Student: The target is a GFA family protein from Sphingomonadales, or possibly one domain of it, and the binder is an antibody Fv.

Target: MTIARHAHCRCGQLTATCFGAPVRVSACHCRACQRRTGGPFSAQARFPIDKVTIAGAFRVWERVAESGRHAWYRWCGECGGTIAYTNEGLDGLIAIPIGAFADDANDVELHP

Starting design: VH: QVQLLESGAELARPGASVKLSCKASGYSFTDFLIQWVRQRPGQGLEWIGAISPYFGNTRYSQKFKGKATLTADTSSSTASMQLSSLASEDSAVYYCARGFKNMEYWGQGTSVTVSS VL: DIQMTQSPSSLSASLGGKVTITCKANQDVVKFLAWYQHKPGKGPRLLIYYASRLQSGISSRFSGSGSGRDYSFSISNLEPEDAATYYCLQTFTSTSTFGGGTKLEIK

Folding the sequences together gives this model.
């Protein structure tokens, strides 16, 4: 059985639907992730890109690290919430901040 | 099997509105976007917009803002597009398509002819 | 909306040959680029997604490559059924954009 998971930004206009289990769930405590999220770590679930659909209006923020590696963040211009991002070096995967699933009935499986 | 059944051909006068429908079957209607694409005679494909039936949110290309309005009725598994203020330039074949990453399944198209 | 420039606009090739079509975006689309086949009287058909991934049920004679702003699509061992118009589609931004199309004729 394939589970559909539903994520949205704070205001609700930017949304994602994800099918199946994430390939990986991770936390990152680096300072860049702390500054980006405003918390002590980032927490995200990564899915194959062919299992994720995004709808609504978003802006893209491109981050380029000193190593030259790129990340692309899709975020809501109305409320500031990030719905998804992709990273160089993790080709074919898309990350969803775990907090974007807060209203979904299946979000408990993402919080080990 | 996934099917998208589009409504029949439309003939309209300039200034009128038409509503095209796309009835989905063979899958969970709310789990996938419905996207709309048109092709004018002798022209390429143009992306119009998309709707999430689960959330109800929409996006439109800049060209079609104010021209097209997308809706979805989950009880009938039907997506609709209303085209307003029709002009001869709106004569085209209109397709609906379903996809979670791209447009994998397509209807056969609905012809809209706008003539005086 | 992103602009997509697709080249060439038309192309003639012999059976068994190979053709290559390109699309250039006016900004980085980060491999969110698909290729479609469209024949008159039918709905379009997805061939390639995420720049290089073959859609299920599509012949491996079709291939795609590219990154950033520049993408390529090729058909090898051309068959009569390959006569069609081909389109790229960027799906990176919140609105999608088709390229102008390439009409392929088989001699």
């Amino acid at each position: 059985m394939t589970i559909a998971r539903h994520a949205h930004c704070r205001c609700g206009q930017l949304t994602a639907t994800c099918f199946g289990a994430p390939v990986r769930v991770s936390a990152c405590h680096c300072r860049a992730c702390q500054r980006r999220t405003g918390g002590p770590f980032s927490a995200q679930a990564r899915f194959p890109i062919d299992k994720v659909t995004i709808a609504g209006a978003f802006r893209v923020w491109e981050r380029v690290a000193e190593s030259g590696r790129h990340a692309w963040y899709r975020w809501c211009g109305e409320c500031g919430g990030t719905i998804a991002y992709t990273n160089e070096g993790l080709d074919g995967l898309i990350a969803i901040p775990i907090g974007a699933f807060a209203d979904d009935a299946n979000d408990v499986e993402l919080h080990p | 099997q996934v099917q998208l059944l589009e409504s029949g051909a439309e003939l309209a006068r300039p200034g009128a509105s038409v509503k095209l429908s796309c009835k989905a079957s063979g899958y969970s209607f709310t789990d996938f976007l419905i996207q709309w694409v048109r092709q004018r005679p002798g022209q390429g494909l143009e992306w119009i917009g998309a709707i999430s039936p689960y959330f109800g949110n929409t996006r439109y290309s800049q060209k079609f803002k104010g021209k097209a309005t997308l809706t979805a009725d989950t009880s009938s598994s039907t997506a609709s597009m209303q085209l307003s203020s029709l002009a001869s330039e709106d004569s085209a074949v209109y397709y609906c398509a379903r996809g979670f990453k791209n447009m994998e399944y397509w209807g056969q198209g609905t012809s809209v002819t706008v003539s005086s | 909306d992103i602009q997509m420039t697709q080249s060439p606009s038309s192309l003639s090739a012999s059976l068994g040959g190979k053709v290559t079509i390109t699309c250039k975006a006016n900004q980085d689309v980060v491999k969110f680029l698909a290729w479609y086949q469209h024949k008159p009287g039918k709905g379009p058909r997805l061939l390639i997604y995420y720049a290089s991934r073959l859609q299920s049920g599509i012949s491996s004679r079709f291939s795609g490559s590219g990154s950033g702003r520049d993408y390529s699509f090729s058909i090898s061992n051309l068959e009569p059924e390959d006569a069609a118009t081909y389109y790229c589609l960027q799906t990176f931004t919140s609105t999608s954009t088709f390229g102008g199309g390439t009409k392929l004729e088989i001699k």

Where does the antibody sit?

Tutor: It covers several strands and their adjoining loops. The heavy chain meets the target around H6, T15, F19 and T53 to A57, and the light chain around I49, F58, V60, W72 and D91. Numbering is sequential along each chain, without an antibody scheme. All the structures and binding effects here come from computation, not measurement.

Student: Each trial is compared with the reference, the leading design at that point. What does heavy-chain K101A do to the starting design?

Tutor: It is predicted to be beneficial, and becomes the reference. The CDR-H3 lysine lies against target D50 without a salt bridge, whereas alanine only grazes I49, V52 and T53. The long, charged side chain may cost more to accommodate than its contact repays.

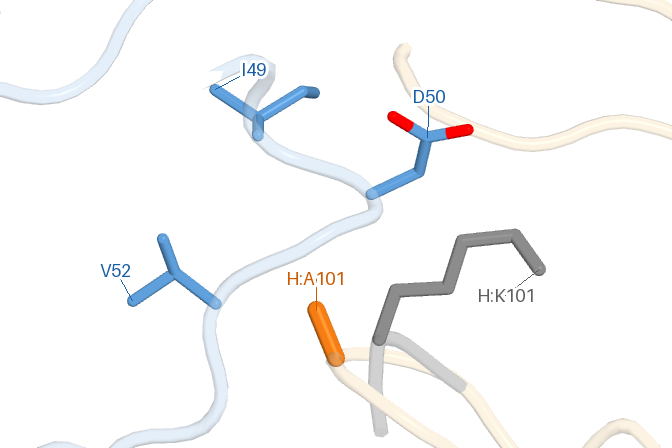
Heavy-chain K101A near target I49, D50 and V52, with the old side chain gray, the new one orange and target residues blue. Here and below, any dashes link polar atoms that lie close in one sampled model; only those that persist from model to model count as bonds in the text.

Student: What about heavy-chain F32M, in CDR-H1?

Tutor: This design is predicted to bind more tightly and takes over as the reference. Phenylalanine rests against target F19, while methionine just brushes F19 and T53. The backbone of heavy-chain F100 also regains a hydrogen bond to target T53 seen in the starting design. Perhaps the flexible methionine lets CDR-H3 settle better.

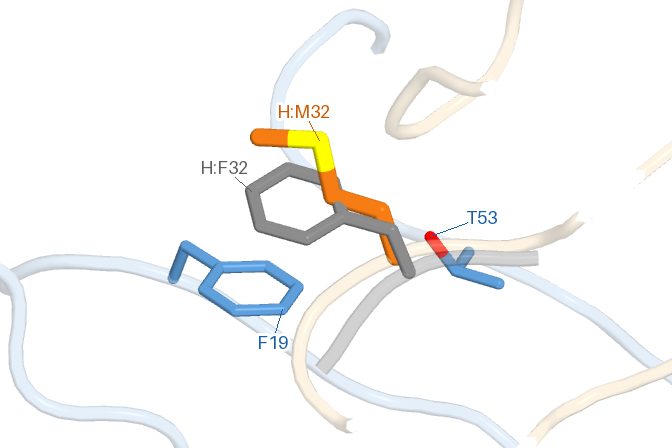
Heavy-chain F32M beside target F19 and T53.

Student: And heavy-chain D31W together with light-chain F32I?

Tutor: The pair is predicted to be deleterious. Tryptophan keeps the aspartate's contact with target F19 and reaches A4 too. On the light chain, isoleucine keeps target I49 but loses the ring's contact with R74. Contacts gained elsewhere, including a hydrogen bond from light-chain Y50 to the target G92 backbone, don't rescue the design. Either edit could be responsible.

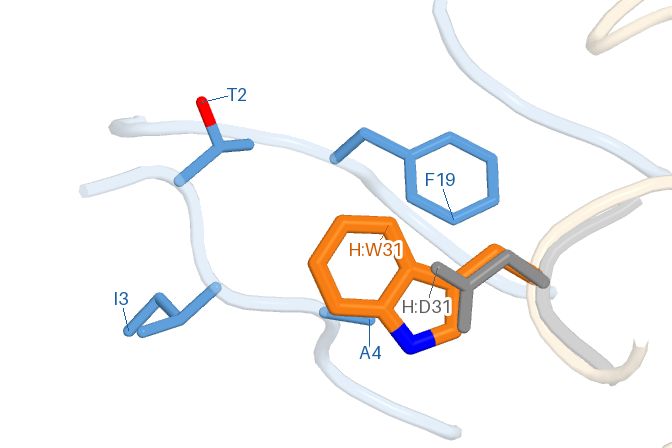
Heavy-chain D31W with target T2, I3, A4 and F19.

Student: How does light-chain V30M fare?

Tutor: Weaker binding is predicted. Both side chains meet target W72 from CDR-L1, but other contacts shift. CDR-L3 gains some, while heavy-chain R59 loses its hydrogen bond to the target I54 backbone, heavy-chain N57 leaves target A55, and light-chain Y50 no longer leans on target G92. The longer side chain may nudge the whole antibody out of position.

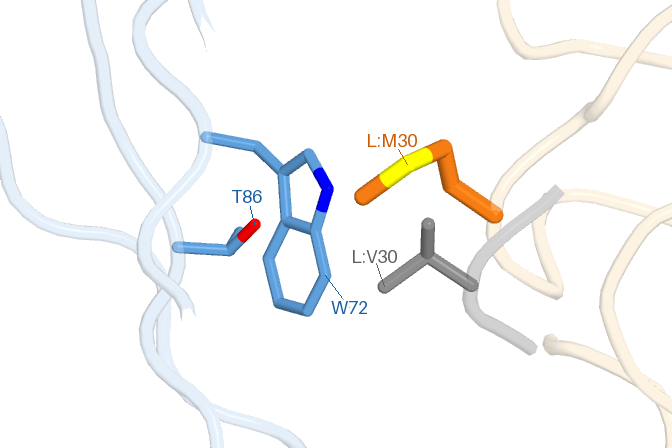
Light-chain V30M near target W72 and T86.

Student: Suppose we combine heavy-chain S52D and light-chain Y50Q.

Tutor: That design is predicted to bind much more weakly. In CDR-H2, aspartate presses against target A55, which serine hardly reaches. In CDR-L2, tyrosine spans target I49, D91 and G92 and hydrogen-bonds to D91, but glutamine retains only I49. Losing the ring and its hydroxyl is a plausible cause, as is placing a charge against alanine, and this trial can't separate them.

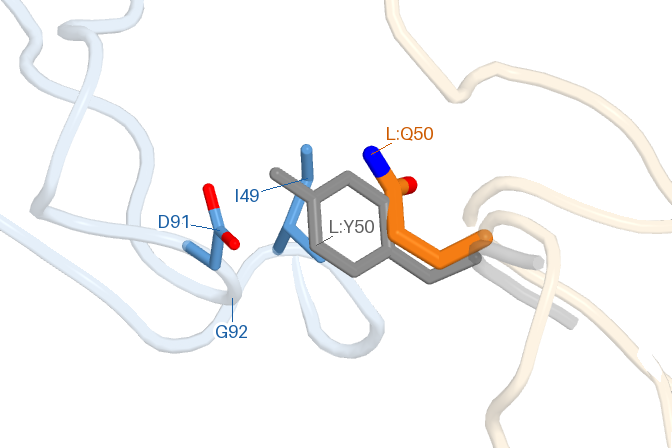
Light-chain Y50Q with target I49, D91 and G92.

Student: What happens with heavy-chain S28T?

Tutor: The edit is predicted to be neutral, so the reference stays. Neither side chain at this CDR-H1 position makes lasting contact with the target, which probably leaves the added methyl group little to do.

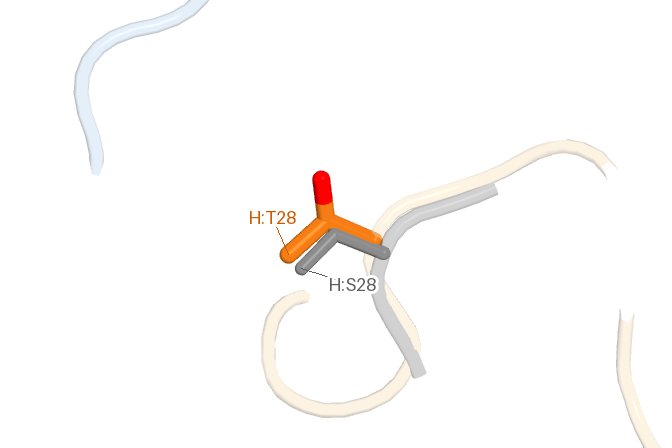
Heavy-chain S28T, with no target residue near enough to draw.

Student: And heavy-chain Y54E with heavy-chain F100L?

Tutor: Together they are predicted to be beneficial, and both enter the reference. In CDR-H2, glutamate largely gives up the tyrosine's contact with target H6. In CDR-H3, leucine lets go of target K51 but keeps F19 and the backbone hydrogen bond to T53. Heavy-chain F55 loses target H8, while heavy-chain N57 gains target Q13 and G56, and heavy-chain R59 adds a hydrogen bond to the G56 backbone. Shedding these rings may seat CDR-H2 more closely, though neither edit can be credited alone.

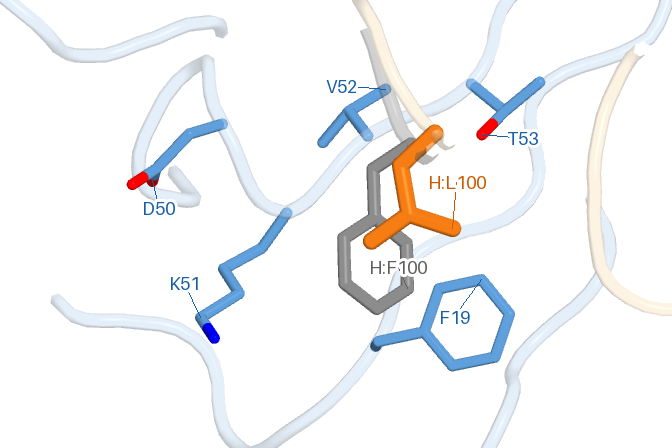
Heavy-chain F100L among target F19, D50, K51, V52 and T53.

Student: What does heavy-chain F55M do?

Tutor: Predicted binding is about the same, and the edit isn't kept. The CDR-H2 phenylalanine lies against target H6 and T15, whereas methionine only skims T15. That suggests the ring's contacts contribute little.

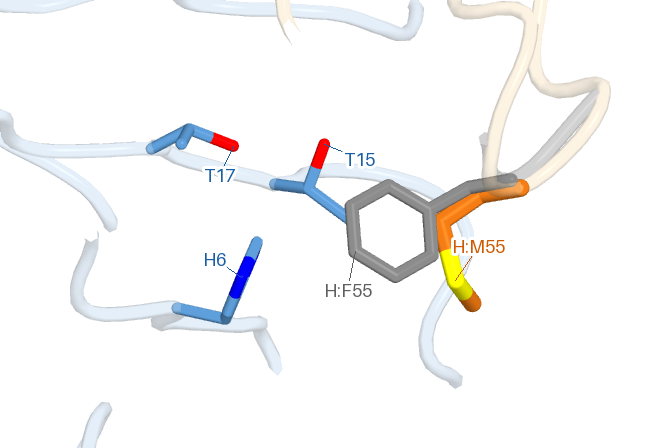
Heavy-chain F55M near target H6, T15 and T17.

Student: How about heavy-chain T58V?

Tutor: It too is predicted to be neutral, leaving the reference in place. Threonine and valine are similar in shape, and both have only glancing contact with target G56 and A57. Neighbouring heavy-chain N57 loses some contact with target Q13, at no evident cost.

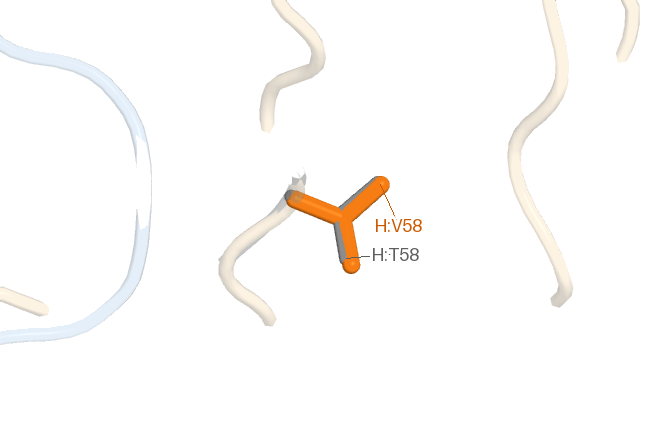
Heavy-chain T58V, with no target residue in drawing range.

Student: What is the outcome for heavy-chain L33F?

Tutor: It is predicted to be strongly deleterious. The CDR-H1 leucine fits against target T53 and A55. With phenylalanine, the complex can't be modelled reliably, so there are no new contacts to read. A larger, rigid ring may not fit against this strand.

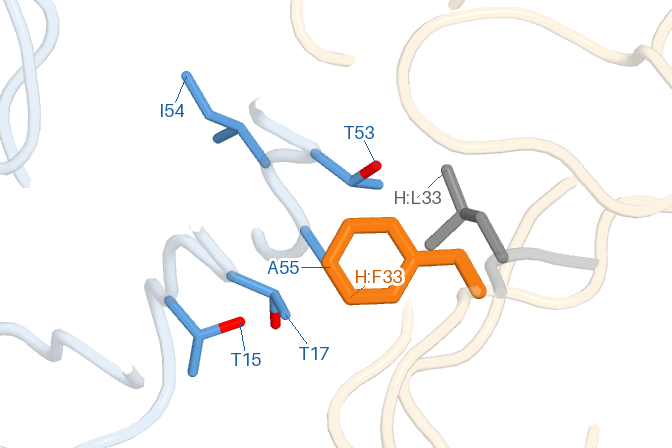
Heavy-chain L33F with target T15, T17, T53, I54 and A55.

Student: In CDR-L3, what about light-chain F92Y and S94N together?

Tutor: Much weaker binding is predicted. Yet tyrosine meets target V60 and W72 just as phenylalanine does. Asparagine keeps the serine's hydrogen bond to the target F58 backbone, while its other contact moves from F58 to A57. These contacts don't explain so large a loss, and neither edit can be singled out.

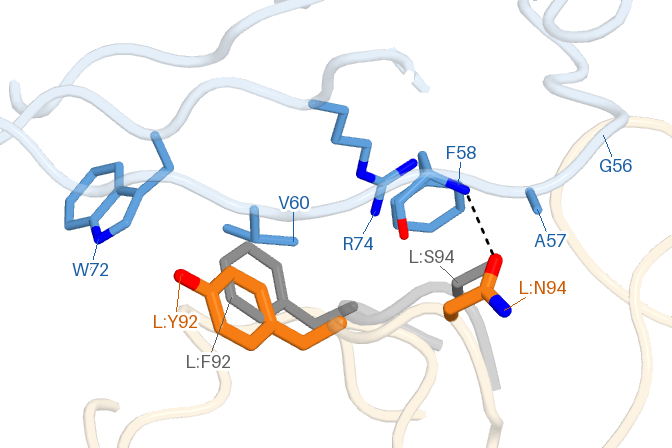
Light-chain F92Y and S94N with target A57, F58, V60 and W72.

Student: And heavy-chain R59V with light-chain S94Y?

Tutor: The combination is predicted to bind more weakly. Arginine hydrogen-bonds to the backbone of target I54 and G56 and lies along G56 to F58, but valine only touches G56. Tyrosine covers target A57 and F58 without the serine's hydrogen bond. Light-chain Y49 also loses its bond to target D50. Added nonpolar contact seems a poor trade for these hydrogen bonds, though each edit's share is unknown.

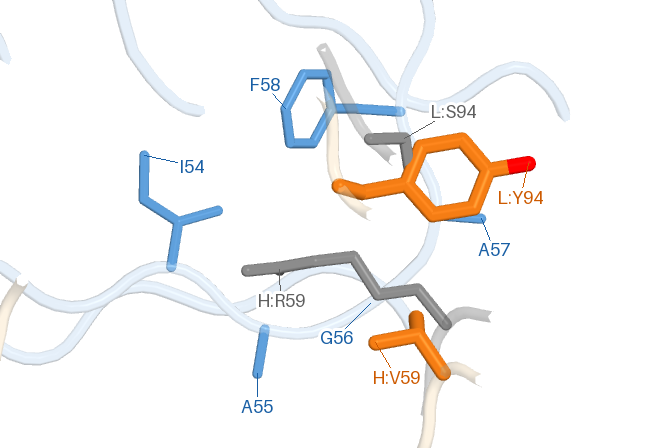
Heavy-chain R59V and light-chain S94Y along target I54 to F58.

Student: What does heavy-chain N57F do?

Tutor: The edit is predicted to be highly deleterious. The CDR-H2 asparagine hydrogen-bonds to target T15 and the backbone of Q13 and A55, and nestles against G56. The variant yields no dependable placement on the target. Phenylalanine's side chain can form none of those bonds and is probably too bulky as well.

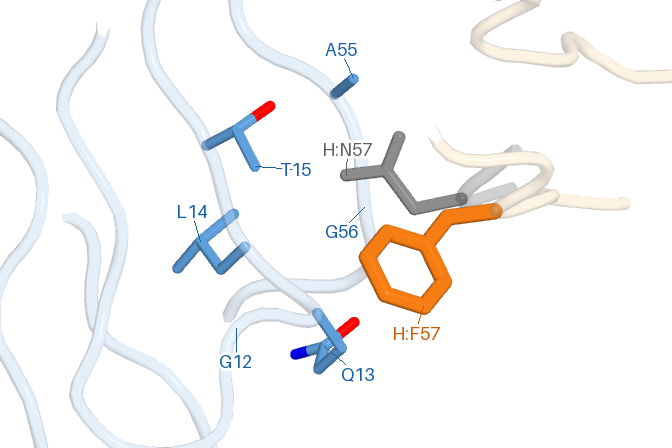
Heavy-chain N57F near target Q13, T15, A55 and G56.

Student: And heavy-chain L100K?

Tutor: It is predicted to bind far more weakly. Leucine sits against target F19, with its backbone bonded to T53, while the arrangement with lysine is too uncertain to interpret. Since phenylalanine and leucine are both accommodated, the spot likely wants a hydrophobic side chain, and a positive charge near target K51 may be unwelcome.

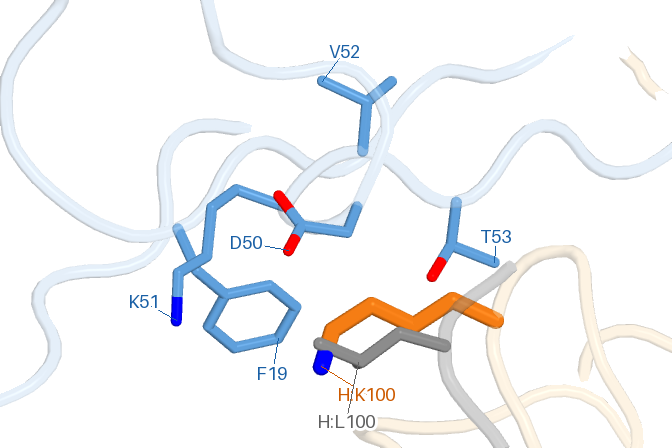
Heavy-chain L100K, overlaid on the earlier design's pose, with target F19, D50, K51, V52 and T53.

Student: How does light-chain F32Y compare?

Tutor: This one is predicted to be neutral and isn't adopted. Phenylalanine contacts target I49 and T86 in the reference, while tyrosine meets R74 instead. Either ring appears to find a comparable resting place.

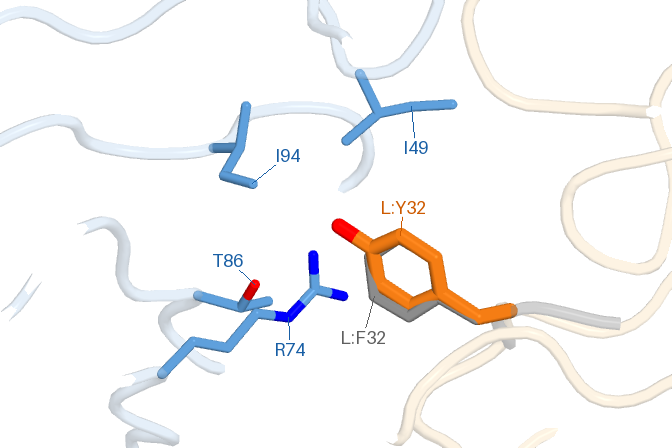
Light-chain F32Y with target I49, R74, T86 and I94.

Student: What about light-chain T91E?

Tutor: A large loss of binding is predicted. The CDR-L3 threonine only grazes target R74. Glutamate could in principle pair with that arginine, but no trustworthy complex emerges. The contacts don't settle why; a longer, charged side chain might disturb the antibody's own loops.

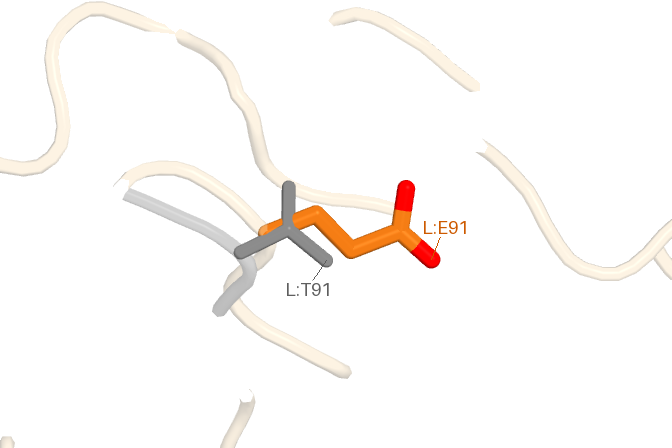
Light-chain T91E, overlaid on the earlier design's pose, with no target residue close enough to show.

Student: And heavy-chain F55Y?

Tutor: Predicted binding is essentially unchanged, and the reference stands. Tyrosine keeps the contact with target T15 and hydrogen-bonds to H6, which phenylalanine merely rests against. The new bond may only repay the hydroxyl's lost contact with water. As with methionine, the position looks tolerant.

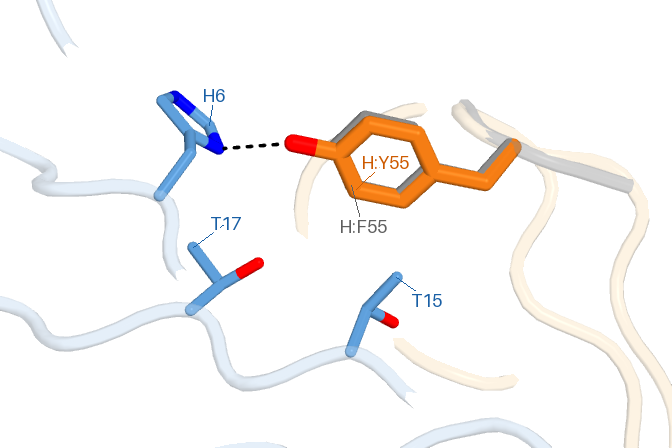
Heavy-chain F55Y beside target H6, T15 and T17.

Student: Which design comes out best overall?

Tutor: The one carrying heavy-chain K101A, F32M, Y54E and F100L, with the light chain unchanged. It is predicted to bind far more tightly than the starting design, and its interface is modelled with confidence.

Final design: VH: QVQLLESGAELARPGASVKLSCKASGYSFTDMLIQWVRQRPGQGLEWIGAISPEFGNTRYSQKFKGKATLTADTSSSTASMQLSSLASEDSAVYYCARGLANMEYWGQGTSVTVSS VL: DIQMTQSPSSLSASLGGKVTITCKANQDVVKFLAWYQHKPGKGPRLLIYYASRLQSGISSRFSGSGSGRDYSFSISNLEPEDAATYYCLQTFTSTSTFGGGTKLEIK

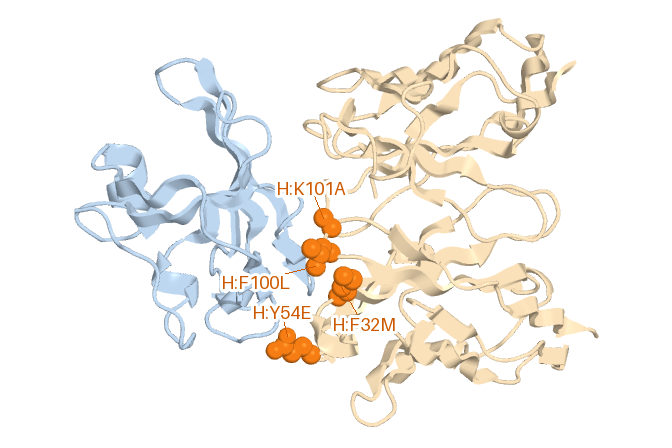
The whole final complex, with the target pale blue, the binder pale orange and side chains that differ from the start as orange spheres.

Student: So what does this target want from a binder?

Tutor: The predictions favor polar side chains that bond to its exposed backbone. Heavy-chain N57 does this at target Q13 and A55, heavy-chain R59 at target I54 and G56, and light-chain S94 at target F58. They also favor moderately sized hydrophobic side chains, with heavy-chain L33 against target T53 and A55 and heavy-chain L100 against target F19. At heavy-chain 101 and 32, alanine and methionine do better than the original lysine and phenylalanine.

On the light chain, the favored design keeps compact V30 and aromatic F92 against target W72, a ring at position 32, and Y50 across target I49, D91 and G92. Light-chain K31 forms a salt bridge with target D91, and light-chain Y49 hydrogen-bonds to target D50, though neither is edited. The evidence for heavy-chain R59 and light-chain Y50, F92 and S94 comes only from paired edits.

Heavy-chain 28, 55 and 58 tolerate the changes tried. The predictions argue against phenylalanine at heavy-chain 33 or 57, lysine at heavy-chain 100, glutamate at light-chain 91 and methionine at light-chain 30.